# Reading the interface of a thioesterase minibinder

The starting design is an 88-residue minibinder set against a thioesterase from Vibrionaceae. Its first strand pairs with a target strand, its sheet reaches over a neighbouring target helix, and its own long helix lies across the target's sheet.

Target sequence: MDALQHINNTVYFRYFEDVRVVMLEELKVFDFVKSHNIGPVVASTRCDYRAPLVYPDTITTVSWVENIQEKRYTMKYEIHSHNQQRCVAEGEALIVYCDFNTGKSCPIPAETLEGLQAYVGGQ

Starting binder: QNLYPGIRIYDPDVGMSYTFAIRARAVRVNGKVELIWKILKILPEGLSEKEKKKIVKKHKKKIEKVMKENAKIVDKIMKEKEEKKKNQ

Predicted complex (target, then binder):
Amino acid sequence: MDALQHINNTVYFRYFEDVRVVMLEELKVFDFVKSHNIGPVVASTRCDYRAPLVYPDTITTVSWVENIQEKRYTMKYEIHSHNQQRCVAEGEALIVYCDFNTGKSCPIPAETLEGLQAYVGGQ
Amino acid sequence: QNLYPGIRIYDPDVGMSYTFAIRARAVRVNGKVELIWKILKILPEGLSEKEKKKIVKKHKKKIEKVMKENAKIVDKIMKEKEEKKKNQ
């Protein structure tokens, strides 16, 4: 009855966004955007596809932060299929802080920068 | 150190998937990685509090099982990151 269909590769970017939005909520980034009109913009994204996902499945998207700089940082991602017991995709996104009034990049707010440290991968 | 696994589970009774956004911290207990974790959010948005409680209760055992499996994933990621840092 049900047609077996592969998950479209572009949907992996939605999985990345789902976990990133939660991090941003935890860091109160959206509140800061409302009050100061300064916030993160995804400047680029990349996804390396290791294997197709086949519906239905249970997946885990893991994310962490690397390379925190004055105006930018990198989000890292892995997507794991529990049916396949493997990493099926790896990704990253370059996040640049922007002042939306000027349209130009700006420093990451100090409060956000402190909070990002908790999400840095590795020891 | 916090890691944010998003677990996506398909519910055939509803015909859709839910994502459980989780804050997890890895700890070592007797040399094994275990995760201390909390569900922060359920996607898609717009679910009532009653609906969220029902969905969590329904999928609780699966989420627990998946999070035990995720401890191995997190351990591997942390070890690989540590190796890259040492080699750079």

Every structure and binding outcome here is computed, and none is measured. Each variant is compared with the current lead, the best design so far, beginning with the starting binder.

## 1. G6A

Binder G6, in the first strand, pairs its backbone with target T61. True or false: G6A would boost predicted affinity?

False; predicted affinity stays about level, and the lead is unchanged. A6 keeps the pairing, while binder K41 loses touch with target V22. A backbone hydrogen bond needs no particular side chain, and there seems to be room for a methyl group.

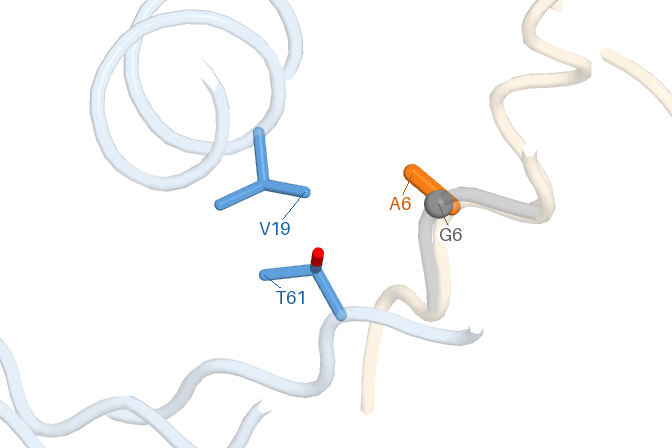
G6A beside target V19 and T61, with the old side chain gray, the new one orange and target residues blue. Here and below, any dashes link polar atoms that lie close in one sampled model; the text goes by what most predictions agree on, which may be fewer bonds.

## 2. R23Y

Binder R23, in the second strand, forms a salt bridge with target E26. Suppose someone swaps in R23Y: is that an upgrade for modelled binding?

No, it is a large predicted downgrade, and R23 stays. The variant cannot be placed reliably on the target. Either the lost charge pair or the bulk of a rigid ring could be responsible; this mutation alone cannot separate them.

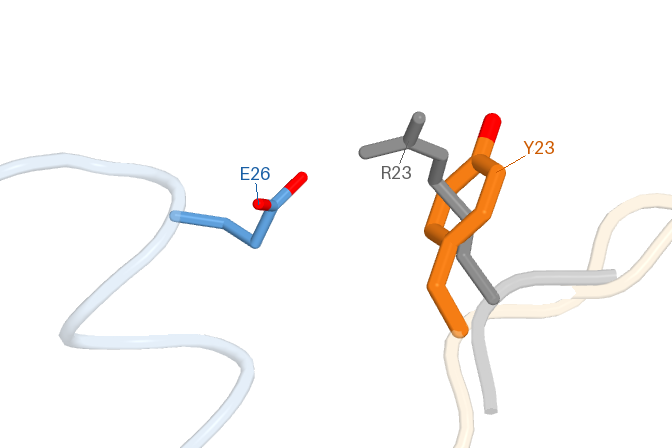
R23Y near target E26, with the variant laid onto the earlier design's pose.

## 3. R23E

R23E reverses the charge of the same binder residue opposite target E26. Is a colleague right to expect poorer binding than the current lead's?

No, predicted binding is comparable, and the lead stands. E23 has no lasting partner on the target. Binder Y4 loses its hydrogen bond to target E26, while binder E69 gains one to target Q85. The salt bridge appears dispensable, which suggests that tyrosine's problem is its shape.

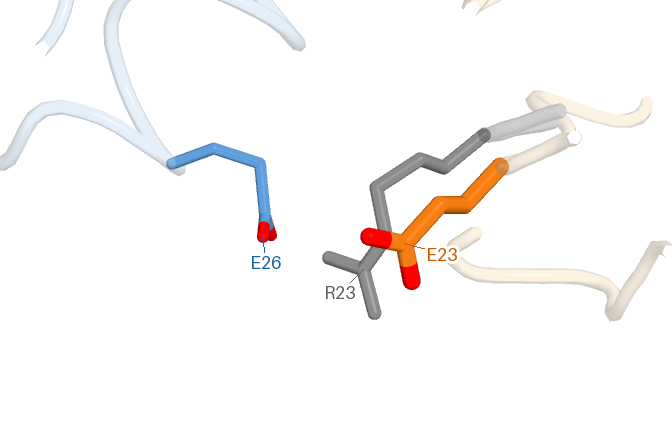
R23E shown with target E26.

## 4. I7P

Binder I7, in the first strand, only grazes target T58, I59 and T60. Is the effect of I7P on predicted affinity positive, negative or null?

Strongly negative, with no dependable modelled complex, so I7 remains. Proline lacks a backbone NH and restricts the chain's shape. Between binder G6 and R8, which both pair with the target's backbone, it probably distorts the strand.

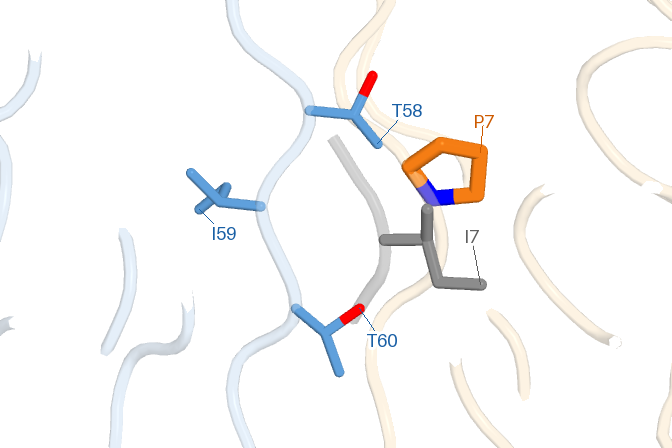
I7P alongside target T58, I59 and T60.

## 5. I9E

Further along that strand, binder I9 brushes target T58. True or false: I9E would raise computed affinity?

False; computed affinity falls steeply, and the mutation is dropped. No clear binding arrangement emerges. So faint a contact does not explain the loss, but isoleucine may support the binder's own fold, where a charge could be costly.

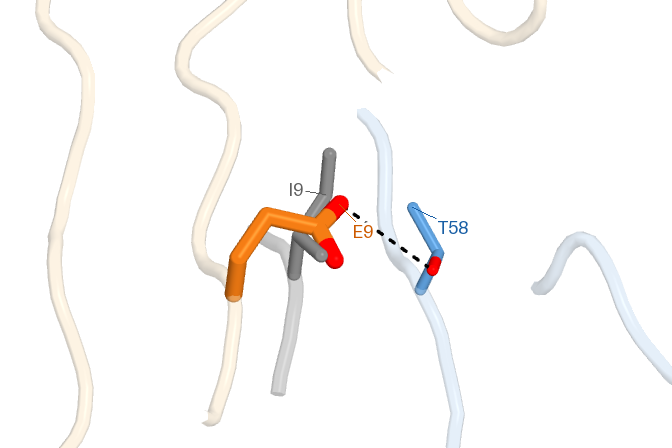
I9E next to target T58.

## 6. A21E

Binder A21, in the second strand, rests against V22 on a target helix. Would swapping in A21E be an upgrade for predicted binding?

No, it is a severe predicted downgrade, and A21 is kept. The binder takes a different pose, in which E21 makes no consistent target contact. A longer, charged side chain probably cannot occupy the close, nonpolar space against the valine.

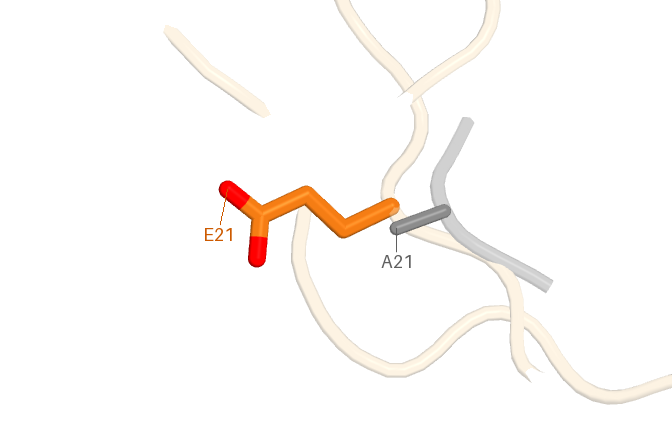
A21E, with the earlier binder laid onto the variant's pose.

## 7. S17W

Binder S17, also in the second strand, lies just within reach of target Y55. A colleague expects S17W to bind more poorly than the current lead: do you agree?

The prediction sides with the colleague, so S17 stays. W17 lies against target I7, Y55 and I59, and binder R8 gains a salt bridge to target D18, although binder K62 no longer nestles against target T58. The added contacts do not explain the decline; perhaps accommodating the large ring strains the fit.

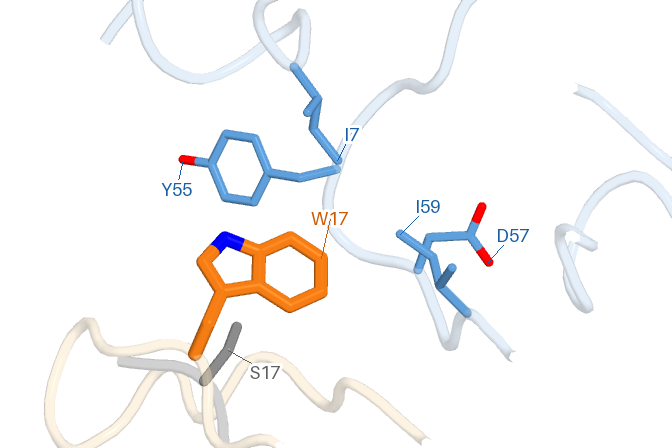
S17W among target I7, Y55, D57 and I59.

## 8. Y4K

Binder Y4, in the first strand, sits against target V22, E26 and Y119 and hydrogen-bonds to E26 and Y119. Is the computed effect of Y4K on affinity positive, negative or null?

Negative by a wide margin, and the lead is unchanged. The modelled variant finds no convincing position. Lysine could in principle pair with target E26, but it likely brings a charge into a patch that favors nonpolar cover.

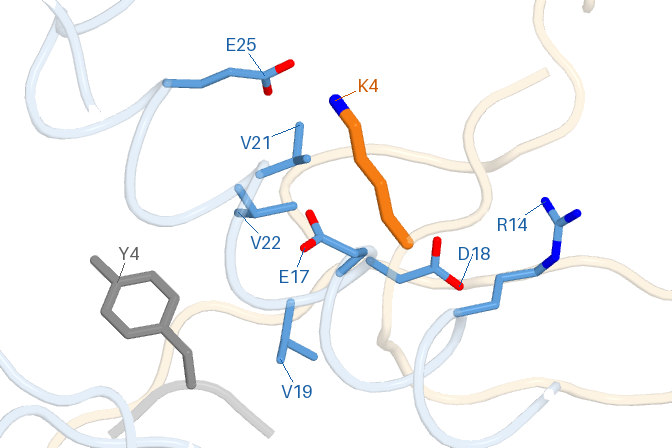
Y4K laid onto the earlier design's pose, near target residues including D18, V19, V22 and E25.

## 9. N70P

In the binder's helix, N70 touches target T60 and hydrogen-bonds to it and to target H82. True or false: N70P would improve predicted affinity?

False; predicted affinity drops sharply, and N70 is retained. P70 only skims target T60, and binder E69 also loses its hydrogen bond to target H82. Proline removes the bonding amide and may bend the helix, so both effects could contribute.

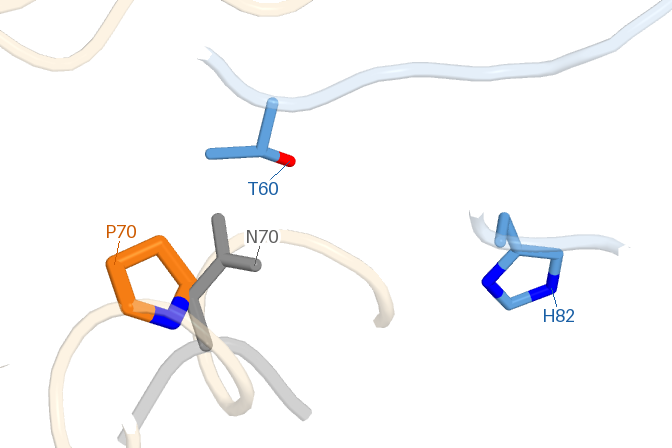
N70P with target T60 and H82.

## 10. N70H

Suppose someone instead uses N70H to replace the binder amide that links target T60 and H82. Would modelled binding get an upgrade?

No, it takes a large downgrade, and N70 again stays. The variant has no trustworthy placement. Histidine can form hydrogen bonds, so polarity alone seems insufficient. Together with the proline result, this suggests that the site depends on asparagine's size and geometry.

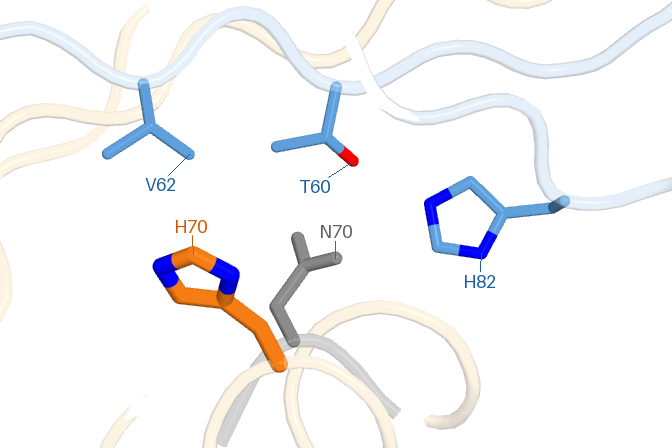
N70H with target T60, V62 and H82.

## 11. K81Q

Late in the helix, binder K81 forms a salt bridge with target E66 and touches target G122. Is it true, as a colleague predicts, that K81Q binds more poorly than the current lead?

No, it is predicted to bind more strongly and becomes the current lead. Q81 lies along target G121 and G122 and hydrogen-bonds to the G122 backbone, while binder K84 takes over the bridge to target E66. A neutral amide plausibly suits this glycine stretch, which offers mainly backbone groups as partners.

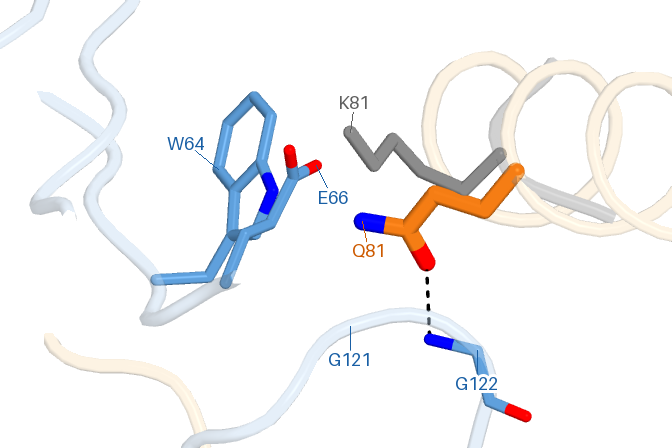
K81Q among target W64, E66, G121 and G122.

## 12. P5L

In the lead carrying K81Q, binder P5 sits in the first strand, in faint contact with target V19, T60 and T61. Is the effect of P5L on predicted affinity positive, negative or null?

Positive, and P5L is carried forward. L5 settles against target V62, and binder N2 gains a hydrogen bond to the backbone of target A118, though binder K84 loses its salt bridge. Leucine likely helps both by covering a nonpolar side chain and by fitting a strand better than proline does.

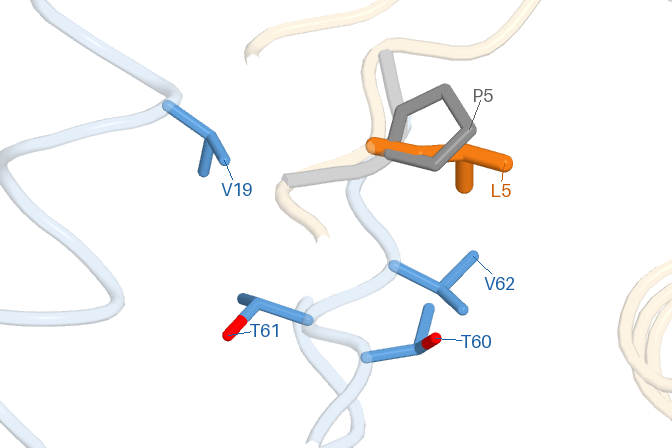
P5L beside target V19, T60, T61 and V62.

## 13. K85I

Near the end of the current lead's helix, K85 hydrogen-bonds to the backbone of target G122. True or false: K85I would boost modelled affinity?

False; modelled affinity holds roughly level, and K85 remains. I85 makes no persistent target contact, and binder Q81 sits less closely against target G122. The lysine's bond probably contributes little at this edge, where water can compete for it.

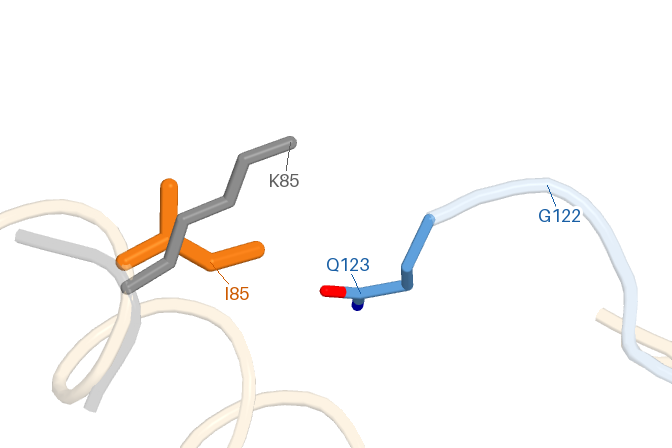
K85I near target G122 and Q123.

## 14. V66Y

Binder V66, in the helix, leans on target H82. If someone swaps in V66Y, is predicted binding upgraded?

No, the prediction is more of a wash, and the lead holds. Y66 still meets target H82 and also touches and hydrogen-bonds to target T58. Binder K62 loses those same interactions with T58, so tyrosine seems merely to take over a neighbour's job.

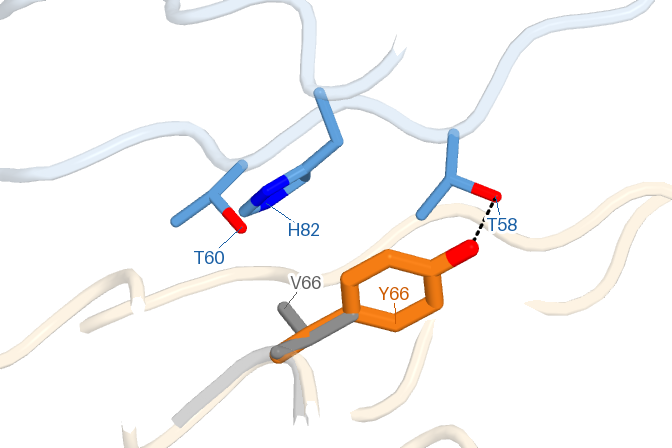
V66Y with target T58, T60 and H82.

## 15. K85Q

K85Q puts a neutral amide in place of the binder lysine that bonds to the backbone of target G122. A colleague expects weaker binding than the current lead's: what is your opinion?

Computed binding is comparable, and the mutation is not adopted. Q85 only brushes target G121 and G122, while binder R8 regains contact with target I59. With lysine, isoleucine and glutamine faring alike, this position looks permissive.

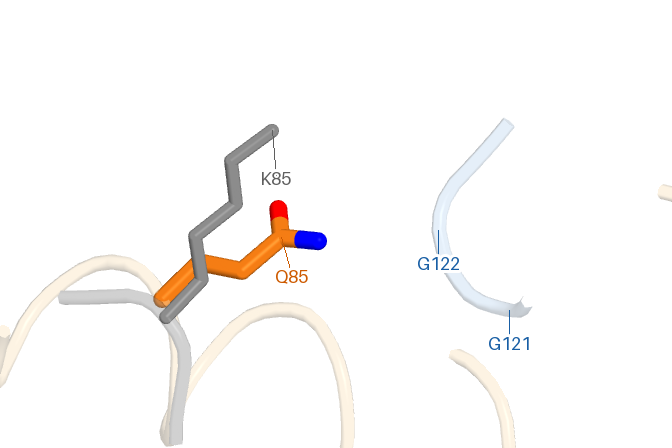
K85Q near target G121 and G122.

## 16. Y4I

In the current lead, Y4 contacts target M23, E26 and Y119, hydrogen-bonds to E26 and Y119, and pairs its backbone with target S63. Is the predicted effect of Y4I on affinity positive, negative or null?

Positive, and this variant becomes the current lead. I4 keeps the backbone pairing and tucks among target V19, V22, M23 and Y119, giving up tyrosine's side-chain hydrogen bonds. Set beside Y4K, this suggests that nonpolar fit matters most here. Isoleucine's branched shape also suits a strand.

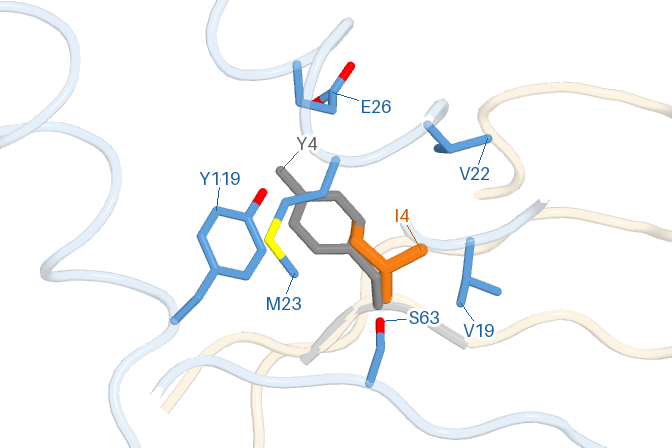
Y4I among target V19, V22, M23, E26, S63 and Y119.

## 17. I9P

Binder I9, in the first strand, still makes only glancing contact with target T58. True or false: I9P would increase predicted affinity?

False; predicted affinity goes down, and I9 stays. P9 grazes target D57 and T58, and binder K62 loses its hydrogen bond to T58. Both proline and glutamate are unfavorable here, consistent with isoleucine supporting the binder's own structure.

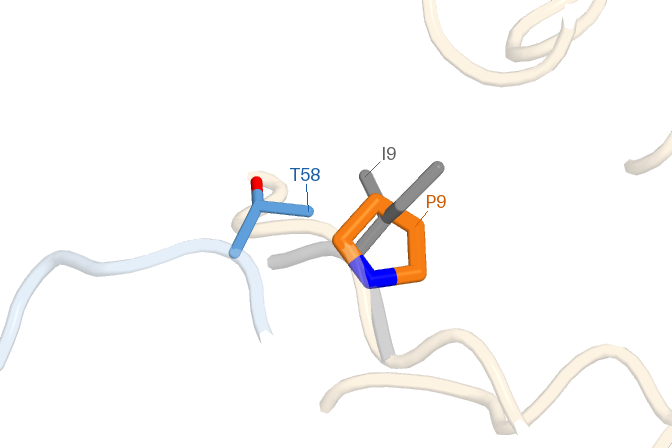
I9P next to target T58.

## What this target wants from a binder

The best design carries Y4I, P5L and K81Q, and its predicted binding is far better than the starting design's.

Final binder: QNLILGIRIYDPDVGMSYTFAIRARAVRVNGKVELIWKILKILPEGLSEKEKKKIVKKHKKKIEKVMKENAKIVDKIMKEQEEKKKNQ

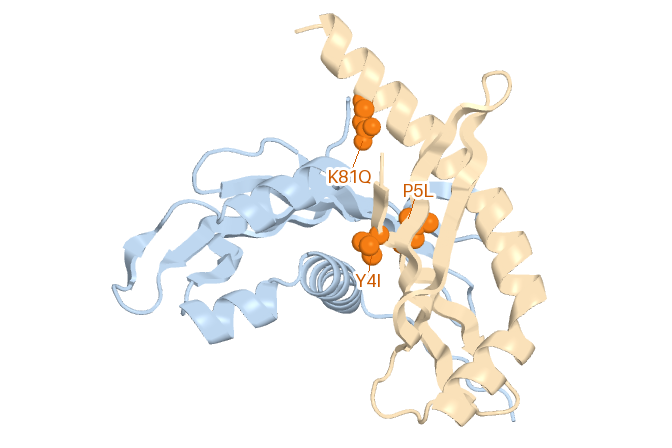
The final complex, with the target pale blue, the binder pale orange and side chains that differ from the start as orange spheres.

The predictions favor a regular first strand, with binder N2, I4, G6 and R8 pairing with the backbones of target A118, S63, T61 and I59. Nonpolar side chains build on that pairing: isoleucine at binder position 4 meets target V19, V22, M23 and Y119, and leucine at 5 covers target V62. Glycine or alanine serves at binder position 6, and a small nonpolar residue at 21 suits target V22.

Along the binder's helix, the models favor asparagine at 70 for target T60 and H82, and glutamine at 81 for the backbone of target G122. Between them, binder I73 rests on target H80 and binder I77 on target V62 and W64, though no variant tests either. Binder positions 66 and 85 tolerate the mutations tried, and position 23 does not appear to need its salt bridge.

In the binder, the predictions argue against proline at 5, 7, 9 or 70, lysine at 4, and glutamate at 9 or 21. They also disfavor tryptophan at 17, tyrosine at 23 and histidine at 70. They favor keeping isoleucine at 7 and 9, which scarcely meet the target but may hold the pairing strand in shape.